The target is the bacterial ribonuclease P protein component.

Target sequence: MSEDYQGFRRLRKSWEYKRVKLMGCKYSTPHFVLLVADNVVDMSRLGVTVSRRVGNAVERNKVKRIIREFFRLNREKILDPLDYSVIARRGSAQLLSSEINLELKSLFLKTAINK

Starting antibody Fv, with heavy chain (HC) and light chain (LC) each numbered sequentially: VH: QVQLQESGPGLVKPSETLSLTCSVSGASMRNVLWIWIRQPAGKGLEWIGRFNVDGNANYNPSLRSRVTMSVDTSKNQFSLKLTSVTAADTAVYYCARSDLGGIGSVAIDYWGQGTLVTVSS VL: DIQMTQSPATLSASVGDRVSITCRASQSIYKGLAWYQQKPGKAPKLLIYKASKLESGVPSRFSGSGSGSEFTLTISSLQPDDFAIYYCQQYYSLHVTFGQGTKVEIK

This is the structural model for those sequences.
């Protein structure tokens, strides 16, 4: 089934995450890792990983939601039709939403420098 | 300019381990996918495995149990070991790469010259 | 694994001919397809990636088309240097697979 969600789709299957980890270029901030890989579907896709080290289920879901909302709101301005995988590090659940957004912006600025 | 050169023994006895090294010059080991491929005489190409310097790897399932790949970034080298070889493993072995370039992978853009490995008593 | 089937297995042609080689995938691979040329005793050389994008330094007489499960490599006017074996390769999935090859030989 096609995920025709405003040209933005989630990575869902384990092999999709493994592919991005294998082929993606890695960018980091203190609390996040971003992997960016070309894809052959010509649409932006996002995977979010928040391990149990980050916090309890409520905290992890909050971090996931903030990351996904950042990508949703910024897809036309920031995103090329690539695969993006965001991995939250320990400490990310203690950040304010505004602090998370600032780190995510910093990650995308780093990708622009490498273009 | 990028150059890839395979090296290792050209003759390996059955049941022993095939070992090859690829020396890389003219390129960074980072943001690159390193690849091993083989081709039996008169036959098609068979992917063996690929990996990046961060330790992420992916192997041909039919070979996975016999394959080990490694990298030495200080020497700009990466290596292949294939255990328990038989005559069916006789082939030209290529090392290769895909340049990830910050925007993800394209297909295999550089190939070594290839080295023949014969498995024979 | 995704099976890649090339046709024809062998293609006989003359200098100046327009030739086409087909590659069919057992499932959709979108545009995750590359074409390689291999001459006797040499390593393969990348021609086309992402189904239709020409690699740097490859002559413009080479072109690729298709998406999904059916792909074509076309040589618009065959040159003496183009007699070789051609392989397609999918890289959509984690487990890379190659087509069996198409030999283009002089008629």
């Amino acid at each position: 089934m096609s995920e025709d969600y405003q040209g933005f789709r989630r990575l869902r299957k384990s092999w999709e995450y493994k592919r991005v980890k294998l082929m993606g270029c890695k960018y980091s901030t203190p609390h996040f890792v971003l992997l960016v890989a070309d894809n052959v579907v010509d649409m932006s896709r996002l995977g979010v990983t928040v391990s149990r080290r980050v916090g309890n289920a409520v905290e992890r879901n909050k971090v996931k939601r903030i990351i996904r909302e950042f990508f949703r709101l910024n897809r036309e301005k920031i995103l090329d039709p690539l695969d993006y995988s965001v991995i939250a590090r320990r400490g990310s659940a203690q950040l304010l939403s505004s602090e998370i957004n600032l780190e995510l912006k910093s990650l995308f600025l780093k990708t622009a420098i490498n273009k | 300019q990028v150059q890839l050169q395979e090296s290792g023994p050209g003759l390996v006895k059955p049941s022993e381990t095939l070992s090859l090294t690829c020396s890389v010059s003219g390129a960074s080991m980072r943001n690159v996918l390193w690849i091993w491929i083989r081709q039996p005489a008169g036959k098609g190409l068979e992917w063996i495995g690929r990996f990046n310097v961060d330790g992420n790897a992916n192997y041909n399932p039919s070979l996975r149990s016999r394959v080990t790949m490694s990298v030495d970034t200080s020497k700009n080298q990466f290596s292949l070991k294939l255990t328990s070889v038989t005559a069916a493993d006789t082939a030209v072995y290529y090392c290769a790469r895909s340049d990830l370039g910050g925007i993800g992978s394209v297909a295999i853009d550089y190939w070594g010259q290839g080295t023949l490995v014969t498995v024979s008593s | 694994d995704i099976q890649m089937t090339q046709s024809p297995a062998t293609l006989s042609a003359s200098v100046g001919d327009r030739v086409s080689i087909t590659c069919r995938a057992s499932q959709s691979i979108y545009k995750g397809l590359a074409w390689y040329q291999q001459k006797p005793g040499k390593a393969p050389k990348l021609l086309i990636y992402k189904a239709s994008k020409l690699e740097s330094g490859v002559p413009s007489r080479f072109s690729g088309s298709g998406s999904g499960s059916e792909f074509t490599l076309t040589i618009s006017s065959l040159q003496p240097d183009d007699f070789a074996i051609y392989y397609c390769q999918q890289y959509y999935s984690l487990h890379v697979t190659f087509g069996q090859g198409t030999k283009v030989e002089i008629k």

All structures described here, and all gains, losses and ties in binding, are computational estimates rather than measurements.

In this model, LC Tyr30→Ile with LC Gly32→Phe appears to leave the antibody worse at binding than the starting design, which remains the current lead. Tyr30, in CDR-L1, rests against target loop residues Val40 and Val41, while Gly32 only grazes Val40. The mutant cannot be placed reliably on the target. Losing a broad ring at 30 or crowding the loop at 32 could each be responsible.

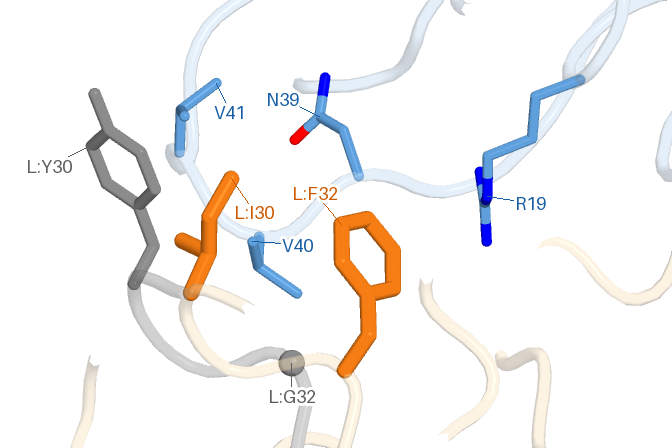
LC Tyr30→Ile and Gly32→Phe near target Arg19, Asn39, Val40 and Val41, with old side chains in gray, new ones in orange and target residues in blue. Throughout, dashed lines are the polar contacts of just the one model drawn; the text follows the consensus of the predictions, so the two can differ.

HC Asn56→Phe with HC Ser105→His has a roughly neutral predicted effect, and the current lead stays. In CDR-H2, Asn56 lies against target Lys21 and Leu22 and hydrogen bonds to the Lys21 backbone. Phe keeps the packing but cannot form that bond, so extra nonpolar surface may offset the loss. Position 105, in CDR-H3, only brushes target Asp38 as either Ser or His.

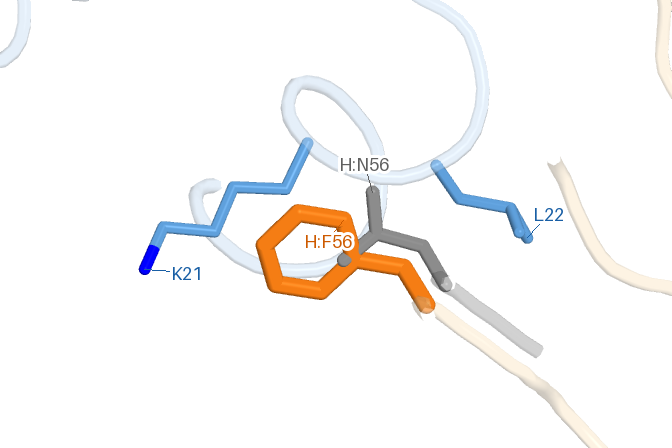
HC Asn56→Phe beside target Lys21 and Leu22.

For the mutant combining LC Tyr30→Phe and LC Tyr92→Arg, predicted affinity declines relative to the current lead. Tyr92, in CDR-L3, contacts target Trp15 and Val40, and no dependable binding mode is found after the change. Phe30 removes only a hydroxyl, whereas Arg92 puts a flexible charge where a ring met hydrophobic side chains. Arg92 is the likelier cause, though the pair does not establish this.

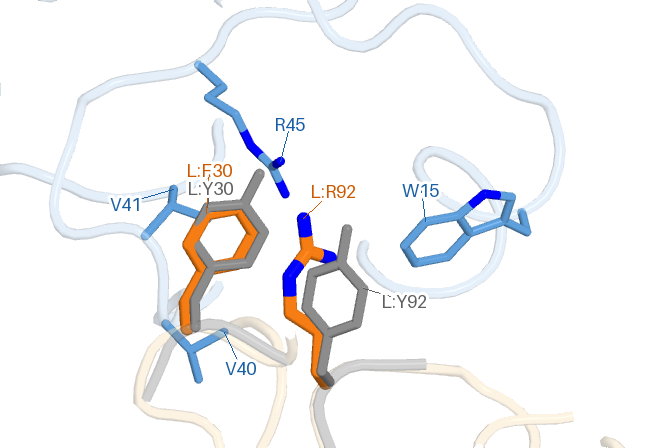
LC Tyr30→Phe and Tyr92→Arg, overlaid on the earlier design's pose, with target Trp15, Val40, Val41 and Arg45.

Put simply, HC Leu33→Phe is expected to make the antibody stick less tightly than the current lead. Leu33, in CDR-H1, sits against Leu22 and Met23 on a target helix. Phe is also hydrophobic, yet the mutant's position on the target becomes uncertain. This suggests that the space suits an aliphatic side chain better than a larger, rigid ring.

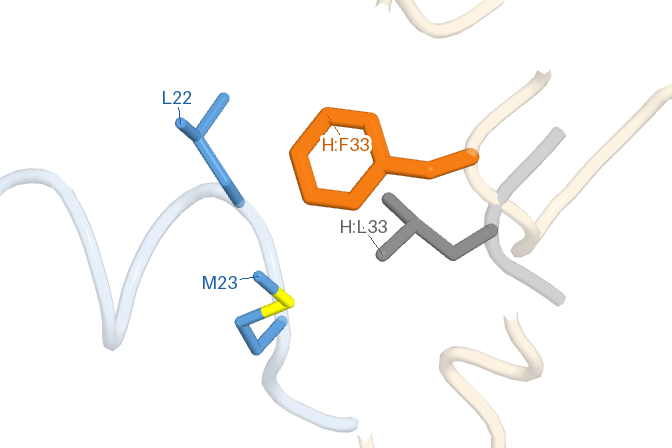
HC Leu33→Phe beside target Leu22 and Met23.

With HC Leu33→Ile and HC Leu100→Lys, modelled binding shows a gain, and this mutant becomes the current lead. Ile33 keeps the contact with target Met23 but not Leu22. In CDR-H3, Leu100 also lay against Met23, whereas Lys100 has no stable partner. Further along that loop, HC Ile103 picks up target Ala37, and HC Gly104 forms a backbone hydrogen bond with target Val36. The benefit may come from the loop settling differently, but neither substitution can be credited alone.

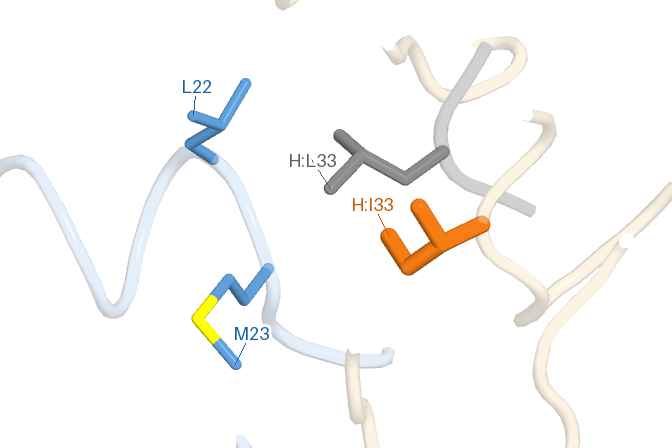
HC Leu33→Ile next to target Leu22 and Met23.

LC Ile29→Val appears in the model to leave binding no better or worse, so the current lead is kept. This CDR-L1 position makes only glancing contact with target Val40 before and after. Trimming one carbon from such a peripheral residue probably changes little that the target encounters.

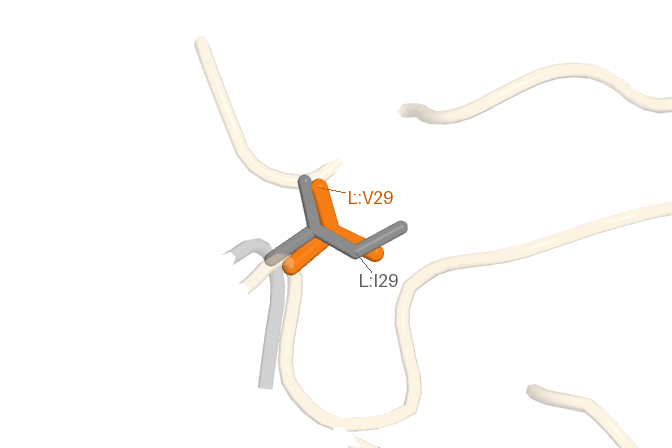
LC Ile29→Val, with no target residue near enough to be drawn.

The computed effect of HC Asn52→Met with HC Ile103→Met is unfavorable against the current lead. In CDR-H2, Asn52 hydrogen bonds to the backbone of target Leu22, and Met replaces this with packing against Met23. Ile103 touches target Ala37, Asp38 and Leu82, while Met103 lies against Cys25, Val36 and Ala37 and forms a backbone hydrogen bond with Asp38. LC Leu94 gains target Leu22, but HC Asn56 loses Lys21, and HC Asn31 and Gly102 lose hydrogen bonds to target Lys26 and Tyr27, respectively. The added nonpolar contact may not repay the lost polar anchoring.

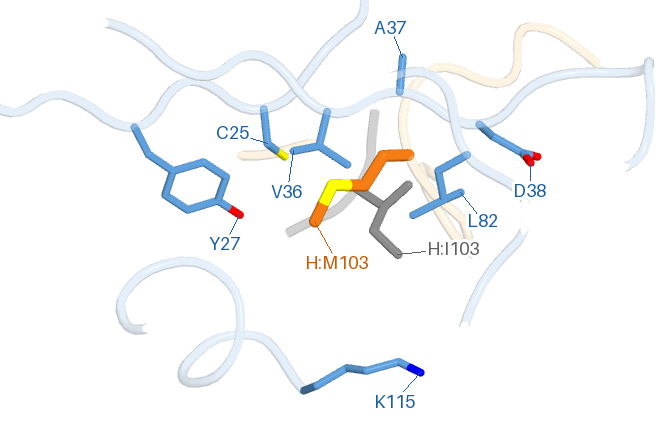
HC Ile103→Met among target Cys25, Tyr27, Val36, Ala37, Asp38, Leu82 and Lys115.

For the HC Ile103→His mutant, predicted affinity improves, making it the current lead. His gives up the packing of Ile against target Ala37, Asp38 and Leu82 and only skims Asp38. The hydrogen bonds from HC Asn31, Gly102 and Gly104 also disappear, while HC Lys100 now reaches target Met23. These contacts do not readily explain the gain, but it suggests that hydrophobic packing at 103 is dispensable.

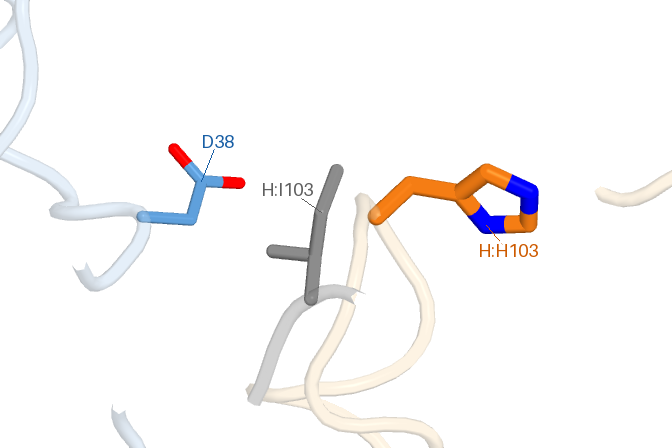
HC Ile103→His near target Asp38, with the old binder overlaid on the new pose.

HC Asn58→Ile together with LC Tyr30→Arg is expected to make the antibody hold the target far less tightly than the current lead does. Asn58, in CDR-H2, has only marginal contact with target Leu22, whereas Tyr30 covers target Val40 and Val41. The mutant yields no trustworthy complex. A charged side chain is a poor match for two valines, which points toward Arg30 without clearing Ile58.

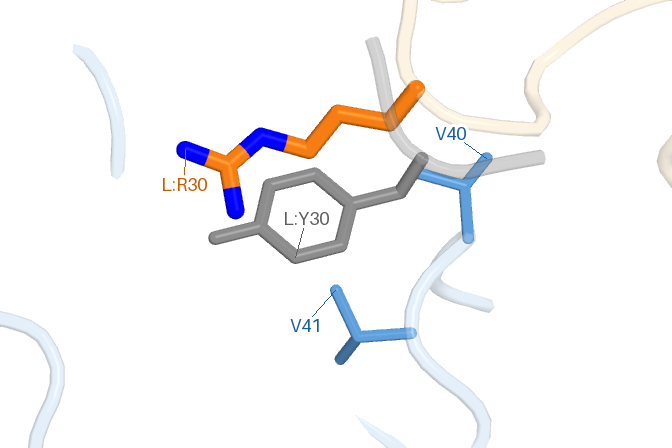
LC Tyr30→Arg beside target Val40 and Val41.

When LC Tyr30→Ile is paired with LC Ser93→Phe, the computed result is a loss in binding relative to the current lead. Ile30 keeps target Val40 but not Val41, while Phe93 in CDR-L3 leans on target Trp15, which Ser hardly reached. HC Asn31 gains target Tyr27 and Asn114, and HC His103 gains Thr111. However, HC Ile33 loses target Met23, and HC Arg50 and Asn52 lose Leu22. The antibody seems to shift, giving up its hold on the helix for less useful contacts.

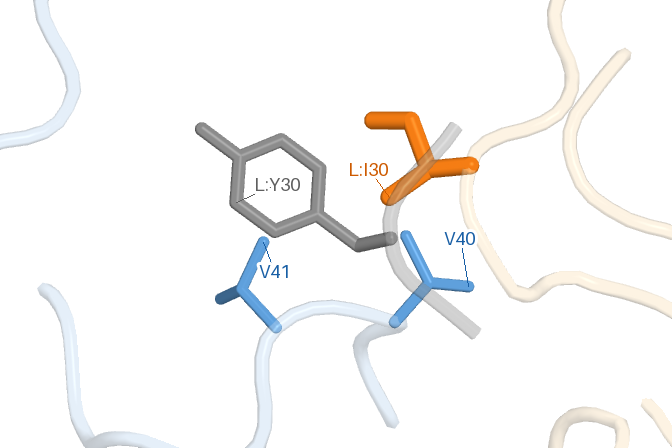
LC Tyr30→Ile next to target Val40 and Val41.

In this model, LC Gly32→Val with LC Tyr91→Phe appears to leave the antibody far worse at binding than the current lead. Gly32 sits at the edge of target Val40, and Tyr91 in CDR-L3 presses against the same residue. No reliable arrangement emerges for the mutant. Both Phe and Val at 32 now accompany this problem, hinting at little room for a side chain, although the missing Tyr91 hydroxyl may also matter.

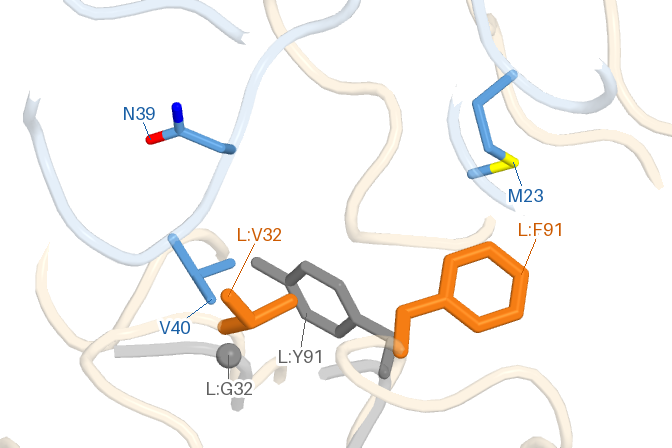
LC Gly32→Val and Tyr91→Phe, overlaid on the earlier design's pose, with target Met23, Asn39 and Val40.

LC Tyr92→Leu has an unfavorable predicted effect compared with the current lead. Tyr92 spans target Trp15 and Val40, but Leu only grazes Arg19 and Val40, and nearby LC Leu94 also loses Trp15. Since this substitution is made alone, it is good evidence that hydrophobicity is not enough here. The reach and flat face of the ring probably matter.

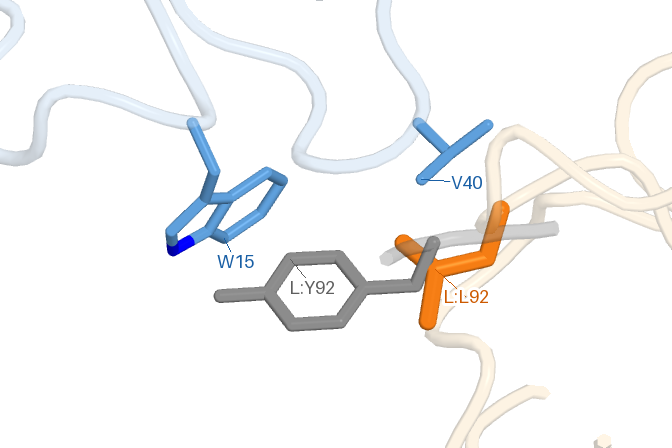
LC Tyr92→Leu with target Trp15 and Val40.

For the mutant carrying LC Tyr91→Pro and LC Leu94→Pro, modelled affinity falls below that of the current lead. Pro91 leaves target Val40 and scarcely reaches Met23. Leu94 lies against target Trp15, Lys18 and Arg19, whereas Pro94 meets Leu22 instead. LC Lys31 loses its backbone hydrogen bond to target Val40, and new HC His103 contacts with target Cys25 and Tyr27 do not compensate. Prolines restrict the backbone and may reshape CDR-L3 as well as shorten its reach.

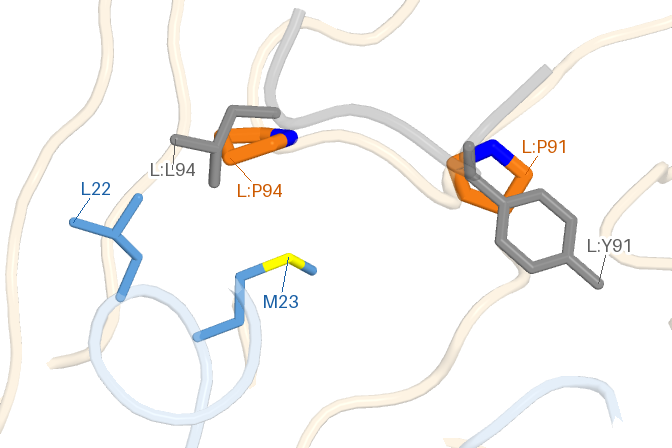
LC Tyr91→Pro and Leu94→Pro near target Leu22 and Met23, with the old binder overlaid on the new pose.

In short, LC Tyr30→Trp with LC Leu94→Arg is predicted to make the antibody stick much less tightly than the current lead. The mutant has no well-defined placement, so its contacts cannot be read. Trp may be too bulky for the spot Tyr30 fills on target Val40 and Val41. Arg94 would bring positive charge toward target Lys18 and Arg19, where Leu can lie along their hydrocarbon stems without repulsion.

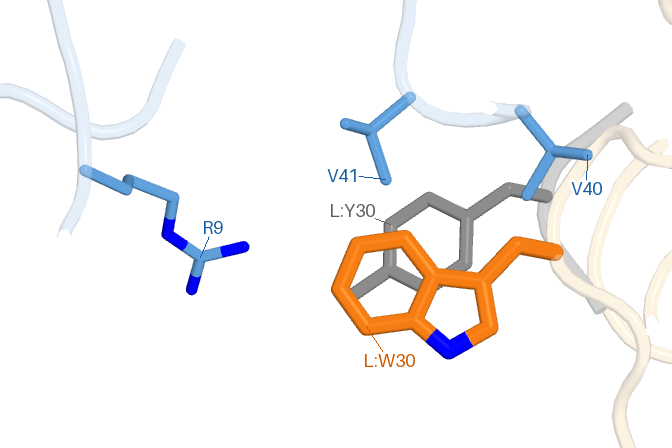
LC Tyr30→Trp with target Arg9, Val40 and Val41.

With HC Asn56→Asp and HC Val106→Asn, computed binding shows a gain, and the mutant takes over as the current lead. Asp56 keeps the packing against target Lys21 and Leu22 and adds a salt bridge to Lys21. In CDR-H3, residue 106 touches target Met23 as either Val or Asn. The new charge pair is the most plausible explanation, though the substitutions are not tested separately.

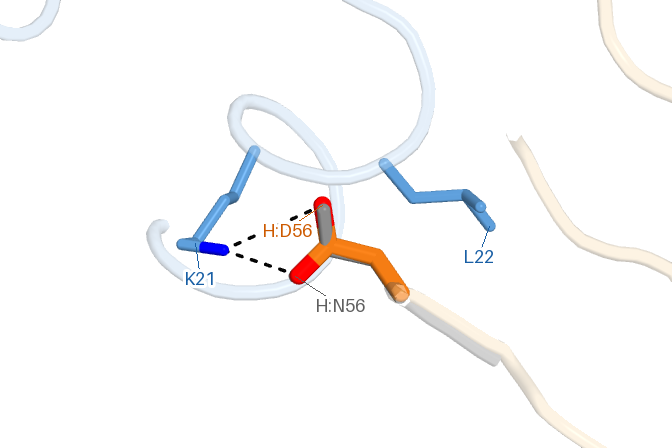
HC Asn56→Asp beside target Lys21 and Leu22.

This mutant is the best design overall and is predicted to bind far better than the start, with moderate confidence in its interface. It carries HC Leu33→Ile, Asn56→Asp, Leu100→Lys, Ile103→His and Val106→Asn, with the LC unchanged.

Final sequence: VH: QVQLQESGPGLVKPSETLSLTCSVSGASMRNVIWIWIRQPAGKGLEWIGRFNVDGDANYNPSLRSRVTMSVDTSKNQFSLKLTSVTAADTAVYYCARSDKGGHGSNAIDYWGQGTLVTVSS VL: DIQMTQSPATLSASVGDRVSITCRASQSIYKGLAWYQQKPGKAPKLLIYKASKLESGVPSRFSGSGSGSEFTLTISSLQPDDFAIYYCQQYYSLHVTFGQGTKVEIK

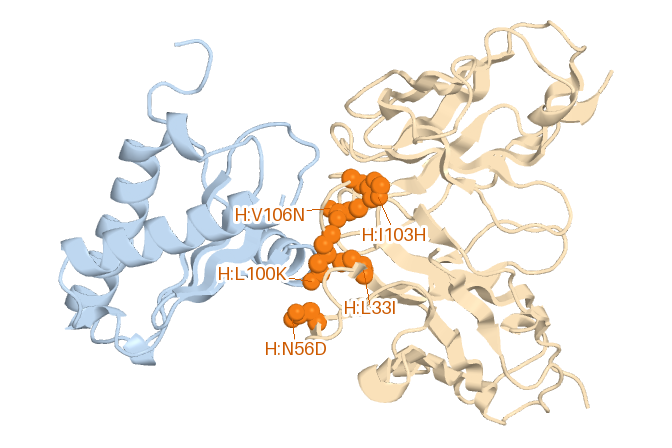
The whole final complex, with the target in pale blue, the binder in pale orange and side chains that differ from the start as orange spheres.

The predictions favor a binder that holds both the target helix from Trp15 to Met23 and the target loop from Asn39 to Asp42. At the helix, target Leu22 and Met23 are covered by aliphatic HC Ile33 and by HC Arg50, with HC Asn106 also on Met23. Polar HC Asn52 bonds to the Leu22 backbone, and acidic HC Asp56 pairs with target Lys21. In the final model, HC Lys100 lies along target Met23 and Gly24 and bonds to the Gly24 backbone. At HC 103, His is preferred to Ile despite making little contact.

On the LC, the predictions favor keeping Tyr30, Tyr91 and Tyr92 around target Val40, with Tyr92 also reaching Trp15, and nonpolar Leu94 against target Trp15, Lys18 and Arg19. Basic LC Lys31 and Lys50 pair with target Asp42, while also hydrogen bonding to the backbone of Val40 and Asn39, respectively.

The clearest things to avoid are Phe at HC 33 and Leu at LC 92, each unfavorable on its own. Replacing LC Tyr30, adding a side chain at LC 32, putting Arg or Pro into CDR-L3 and replacing HC Asn52 with Met are also disfavored, though that evidence comes only from paired substitutions.